A loop proline was the most distinctive residue of the binding site on the target, a rhodanese-related sulfurtransferase from Bacillota: both CDR1 and CDR3 of the starting nanobody rested against it. All structures and binding outcomes described here were computed, and none was measured.

Target sequence: MSLDFISSKEVLKYIQQGDSVVIDIRDRKSYREGHIPGALSMPFDDFDENAPVLSGYGTIILCCERGATSLLLGRRLSRKGLRVLSIGGGMEAWRGPVV

Starting nanobody sequence: EVQLQESGGGLVQAGGSLRLSCAASGRTSSILEVGWFRQAPGKEREFVAEINWRVGVTYYADSVKGRFTISRDNAKNTVYLQMNSLKPEDTAVYYCAAITPVDPSRRYWGQGTQVTVSS

Predicted structure:
């Protein structure tokens, strides 16, 4: 398994460096109720693995509610050669800012 | 660090159109997201539309989807909200707001522009 986990503090560091994107794979309603600053809403149910935005960053950081869905998607994206990290415990475990 | 100025509000009849502008100034290169929100009298401020600054991906509230379009002019550091098929329920003060990585826990708000849709 090539999927790595990342903590809340490290996510903010990656966002500030500018070569990473957080992708929120929860439904759009959950995203609107609160999301990690700068995150893109790309729900798992209609996720486009070929979206051009995915190739524009050195690191993709997946965010789901509890972690299970991001493991599935992370495995698929890693097979395409993308560097993928997952937020451990999903939004339930998130301790950083929410907008 | 970032200042926002809305313009383009006014009075319009139901079924009409308006285009709002949100001009960003200051350290605009660090903006992560820009969104439009609205507040009708006696109601809480509600989300309308949002655009990711870097890649241009857009999101809309269900109540405006198909009628409103958010867009960005990179050269002018300006975000637009094109509002078509306006309804009296769209009457509100419209605000633009930005999120930056310097203070990602809060939005930087503009002053608002009034939109009034008459029946």

Numbering ran sequentially along each chain, without an antibody scheme. Each mutant was made from the best design so far, the baseline, and compared with it. All substitutions were in the binder.

Mutant 1 combined p.Arg54Ile in CDR2 with p.Pro104His in CDR3, and predicted affinity decreased. Binder Arg54 had hydrogen-bonded to the backbone of target Gly18 and lain against target Tyr57, while binder Pro104 had touched target Pro37 and Pro97. An isoleucine side chain cannot donate a hydrogen bond, and histidine brought a polar ring to a nonpolar patch. Either could have mattered, but the mutant could not be placed reliably on the target, so its contacts were unknown.

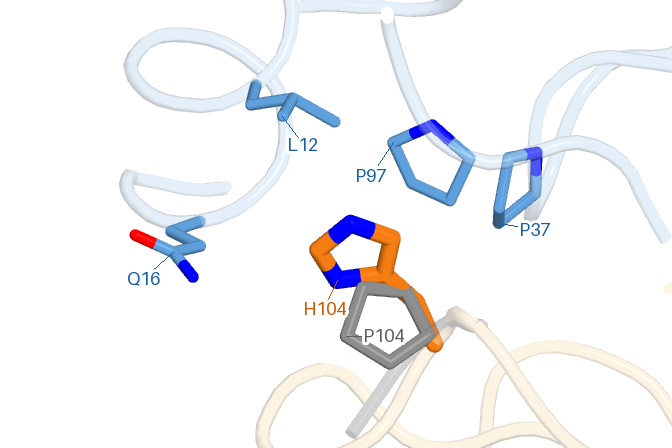
Binder p.Pro104His is overlaid on the baseline pose near target Leu12, Gln16, Pro37 and Pro97, with the old side chain gray, the new one orange and target residues blue. Here and below, any dashes link polar atoms that lie close in one sampled model; the text counts only contacts that most of the models share.

Mutant 2 carried p.Arg54Tyr and p.Pro104Arg, and its predicted binding was weaker. Tyrosine may have been unable to reproduce arginine's bond to target Gly18, and the two target prolines offered no partner for a charge at binder position 104. No dependable pose emerged to test either idea.

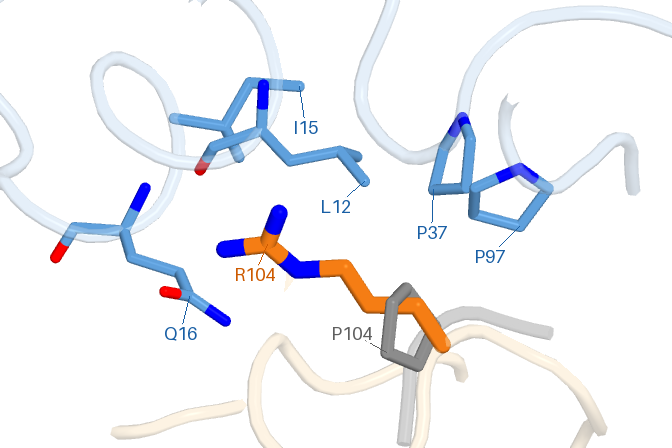
Binder p.Pro104Arg is overlaid on the baseline pose beside target Leu12, Ile15, Gln16, Pro37 and Pro97.

In mutant 3, p.Leu32Val in CDR1 and p.Ile99Leu in CDR3 were together expected to reduce affinity. Binder Leu32 had nestled against target Ile15, Pro37 and Gly38, and binder Ile99 against target Val99. Both substitutions preserved hydrophobicity while changing length or branching. Although the new pose was uncertain, the result suggested that shape mattered at one or both positions.

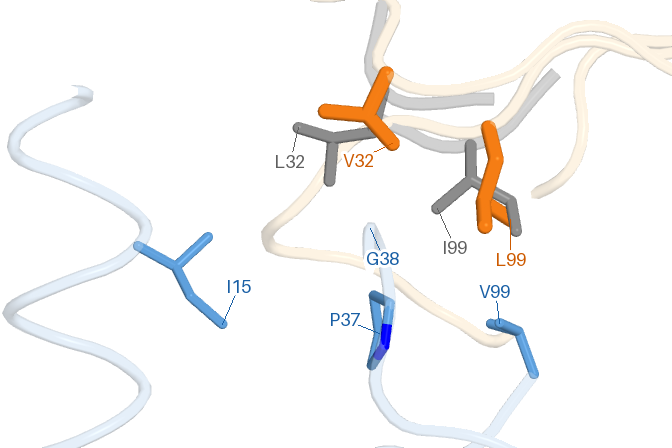
Binder p.Leu32Val and p.Ile99Leu appear with target Ile15, Pro37, Gly38 and Val99.

Mutant 4 paired two CDR2 substitutions, p.Arg54Trp and p.Tyr59His, and predicted affinity fell. Binder Tyr59 had contacted target Tyr31, Leu40 and Ser41, and had hydrogen-bonded to the Ser41 backbone. The shorter histidine perhaps could not span that surface, while tryptophan replaced the flexible arginine that had reached target Gly18. With no reliable pose, the cause remained open.

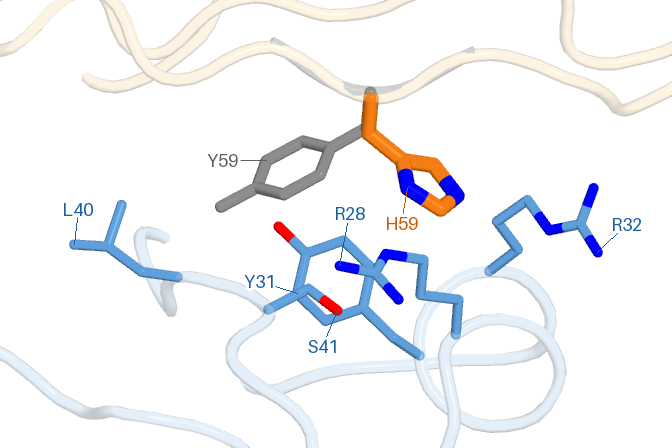
Binder p.Tyr59His is superimposed on the baseline pose among target Arg28, Tyr31, Arg32, Leu40 and Ser41.

With p.Glu50Arg in CDR2 and p.Ile99Val in CDR3, mutant 5 had weaker predicted binding. Binder Glu50 had formed a hydrogen bond with target Tyr31. Reversing its charge near target Arg32 plausibly introduced repulsion, and the smaller valine offered less surface to target Val99. These were inferences, since the mutant's placement was unresolved.

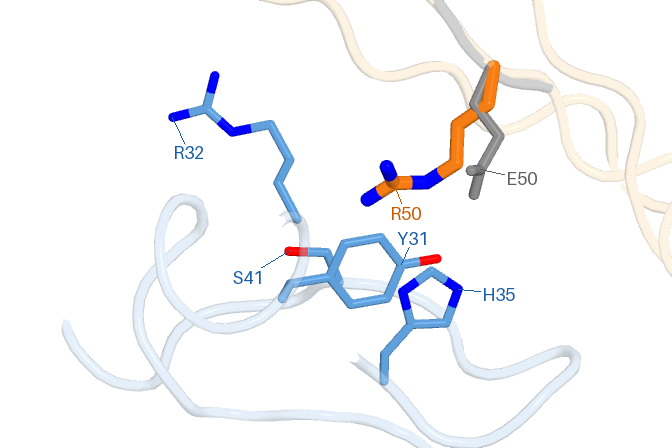
Binder p.Glu50Arg is laid onto the baseline pose near target Tyr31, Arg32, His35 and Ser41.

Mutant 6 introduced p.Glu33Leu in CDR1 and p.Arg107Asn in CDR3, a pair expected to reduce affinity. Binder Glu33 had made hydrogen bonds to target His35 and the backbone of target Gly38, neither of which a leucine side chain could supply. Binder Arg107 had leaned on target Val99, possibly beyond asparagine's reach. The new contacts could not be assigned with confidence.

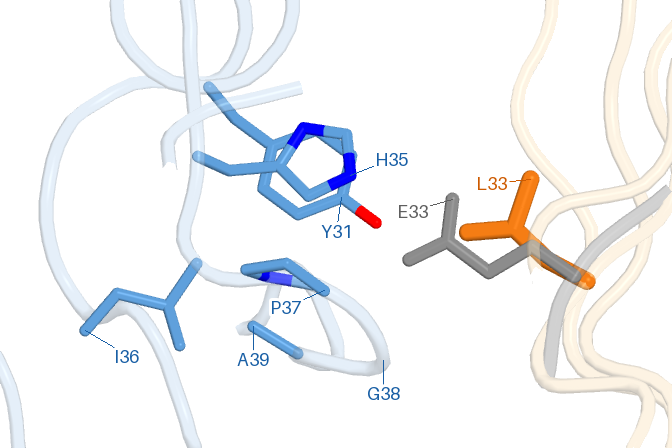
Binder p.Glu33Leu is set on the baseline pose beside target Tyr31 and the loop from His35 to Ala39.

For mutant 7, carrying p.Leu32His and p.Arg107Val, predicted affinity decreased. Its binding geometry was uncertain, but a flat, polar histidine may have suited target Ile15 and Pro37 less well than leucine had. Valine also lacked the long chain that binder Arg107 had laid against target Val99.

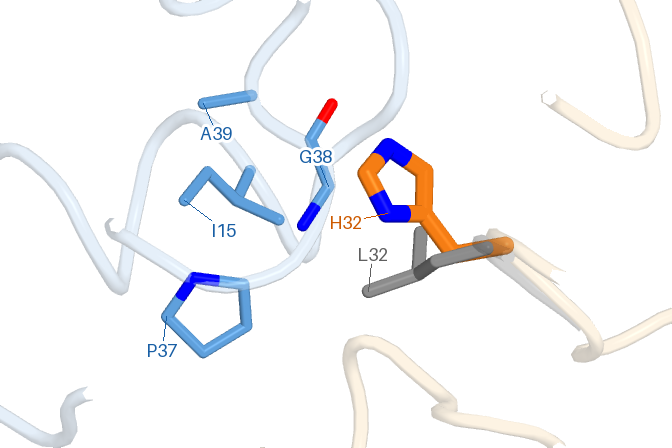
Binder p.Leu32His is overlaid on the baseline pose with target Ile15, Pro37, Gly38 and Ala39.

Mutant 8 joined p.Asn52Thr in CDR2 to p.Ile99Phe, and predicted binding was weaker. Binder Asn52 had touched target Leu40, and binder Ile99 had met target Val99. Threonine's branch near the backbone or phenylalanine's broad ring could have disturbed these fits, but no trustworthy pose distinguished the possibilities.

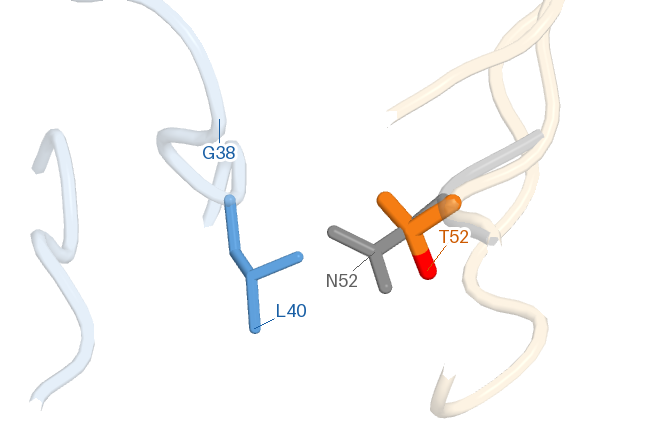
Binder p.Asn52Thr is superimposed on the baseline pose next to target Gly38 and Leu40.

The substitutions in mutant 9, p.Val55Tyr in CDR2 and p.Arg107Met, lowered predicted affinity. Binder Val55 had sat against a hydrophobic cluster of target Leu40, Val53 and Tyr57. Tyrosine added bulk there, while methionine kept a long chain for target Val99 but removed a charge. The pose was unsettled, and the old contacts alone did not explain the loss.

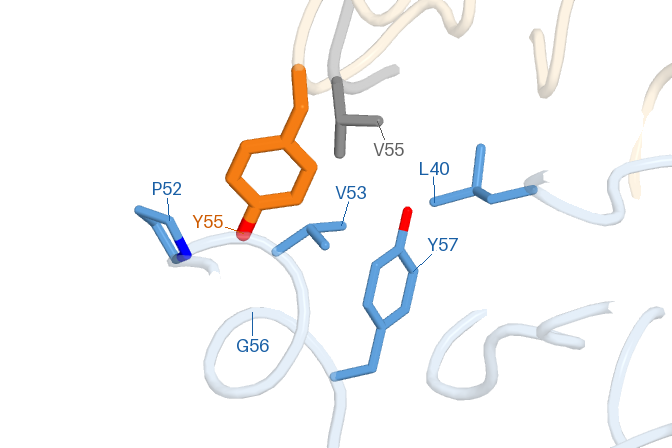
Binder p.Val55Tyr appears with target Leu40, Pro52, Val53, Gly56 and Tyr57.

Mutant 10 carried p.Arg54Trp and p.Val55Phe, which were expected to reduce affinity. The original pair had shared contact with target Tyr57, and the arginine had bonded to target Gly18. Two adjacent aromatic side chains may have been hard to accommodate, though no reliable pose confirmed crowding.

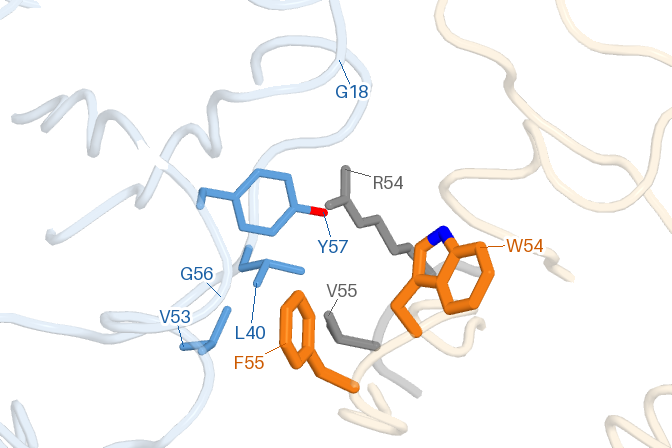
Binder p.Val55Phe and p.Arg54Trp are shown near target Gly18, Leu40, Val53 and Tyr57.

In mutant 11, p.Tyr59Glu accompanied p.Arg107Glu, and predicted binding weakened. Carboxylates replaced both the ring that had met target Tyr31, Leu40 and Ser41 and the arginine beside target Val99. Burying charge against nonpolar groups is costly, which offered a possible reason, although the new contacts were undetermined. The starting design remained the baseline.

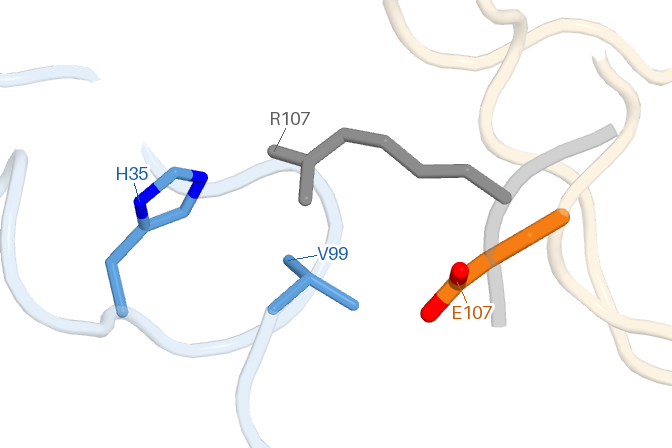
Binder p.Arg107Glu is laid onto the baseline pose beside target His35 and Val99.

Mutant 12 combined p.Val57Ile in CDR2 with p.Pro104Phe, and predicted affinity increased. Binder Val57 had lacked any consistent target contact, whereas the longer isoleucine reached target Leu40. Binder Phe104 retained proline's contacts with target Pro37 and Pro97 and added Leu12, Ile15 and Gln16 on a target helix. A large nonpolar ring apparently suited this patch, consistent with the poorer results of the histidine and arginine mutants, though neither substitution was tested alone. Both were carried into the new baseline.

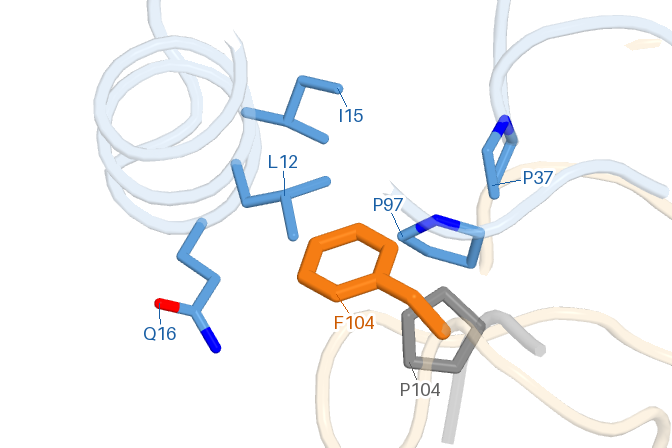
Binder p.Pro104Phe is shown among target Leu12, Ile15, Gln16, Pro37 and Pro97.

With p.Tyr59Trp and p.Phe104Asn, mutant 13 had far weaker predicted binding and no dependable pose. A small, polar asparagine probably could not cover the surface that binder Phe104 had spanned between the target helix and prolines. Tryptophan also removed the hydroxyl of binder Tyr59, the likely source of its bond to the backbone of target Ser41. The baseline was retained.

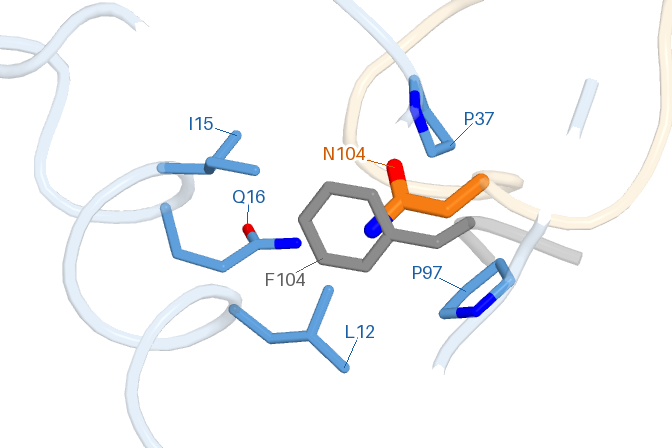
Binder p.Phe104Asn appears beside target Leu12, Ile15, Gln16, Pro37 and Pro97.

Mutant 14 changed two CDR3 neighbors through p.Pro101Asp and p.Val102Ser, which together were expected to enhance affinity greatly. Binder Asp101 touched target Gln16 and bonded to it through its own backbone, just as proline had. Position 102 had no lasting target contact before or after. Elsewhere, binder Arg54 moved its hydrogen bond from the backbone of target Gly18 to that of Ile15, and binder Ile99 gained contact with target Pro37. Binder Arg107 came close to target Arg32, a potentially repulsive pairing.

These contacts did not readily explain so large a gain. Replacing a rigid proline and a hydrophobic valine with polar residues may have let the loop settle more favorably. Both substitutions entered the baseline.

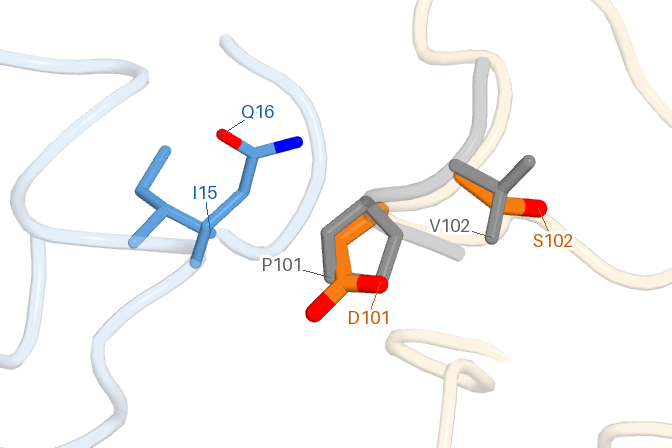
Binder p.Pro101Asp and p.Val102Ser are drawn with target Ile15 and Gln16.

Mutant 15 carried p.Asn52Ile and p.Val55Tyr, and predicted affinity was essentially unchanged. Binder Tyr55 kept valine's contacts, added target Val21 and hydrogen-bonded to the backbone of target Ser20, so a ring could fit here. Binder Ile57 also regained a contact with target Leu40 that had lapsed in the baseline. However, binder Ile52, while still touching Leu40, lost the bond that asparagine had by then formed to the backbone of target Gly38. Binder Glu50 also lost its bond to target Tyr31. Gains and losses seemingly cancelled, and neither substitution was kept.

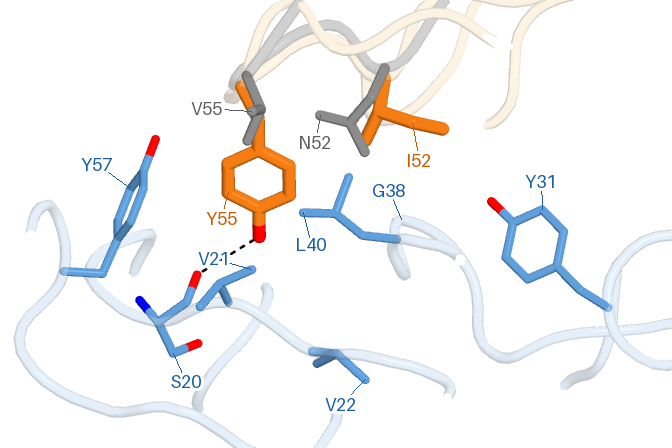
Binder p.Val55Tyr and p.Asn52Ile appear with target Ser20, Val21, Tyr31, Gly38, Leu40 and Tyr57.

In mutant 16, p.Glu33Asn came with p.Arg54Trp, and predicted affinity decreased sharply. The shorter, neutral asparagine may have failed to sustain glutamate's bonds to target His35 and Gly38, while tryptophan may have forfeited arginine's bond to the backbone of target Ile15. The mutant could not be positioned with confidence and was set aside.

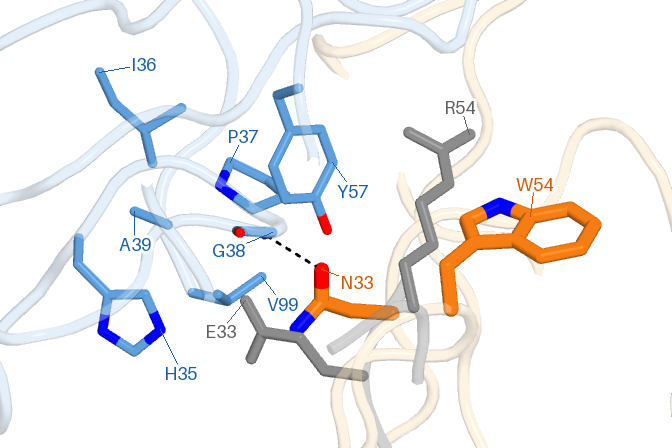
Binder p.Glu33Asn and p.Arg54Trp are shown with target His35 through Ala39, Tyr57 and Val99.

The best design overall was mutant 14, containing p.Val57Ile, p.Pro101Asp, p.Val102Ser and p.Pro104Phe. Its predicted binding was far stronger than that of the starting nanobody, and its interface was modelled with moderate confidence.

Final nanobody sequence: EVQLQESGGGLVQAGGSLRLSCAASGRTSSILEVGWFRQAPGKEREFVAEINWRVGITYYADSVKGRFTISRDNAKNTVYLQMNSLKPEDTAVYYCAAITDSDFSRRYWGQGTQVTVSS

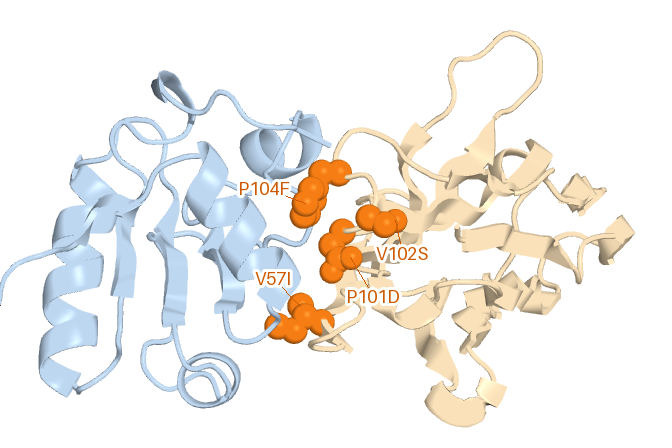
The whole final complex is shown with the target pale blue, the binder pale orange and the side chains that differ from the start as orange spheres.

Taken together, the predictions favored a binder that surrounded target Pro37 with nonpolar side chains: leucine at 32, isoleucine at 99 and, at 104, a phenylalanine that also reached the target helix. They favored Asp101 with Ser102 in CDR3, for uncertain reasons. Binder Val55 covered the cluster around target Leu40, where tyrosine was tolerated in one pairing, and Ile57 touched that leucine only in some models. The binder's framework Phe47 rested on target Arg32, and its Arg107 on target Val99.

The favored polar contacts ran from binder Glu33 to target His35 and Gly38, and from binder Glu50 to target Tyr31 and, through a salt bridge, Arg32. Binder Asn52, Arg54 and Tyr59 each hydrogen-bonded to the target backbone. Because substitutions always came in pairs, preferences at single positions remained inferences. Within that limit, the predictions argued against removing these hydrogen-bonding side chains, reversing the charge at binder position 50, reshaping the aliphatic residues at 32 and 99, or placing a polar or charged group at 104.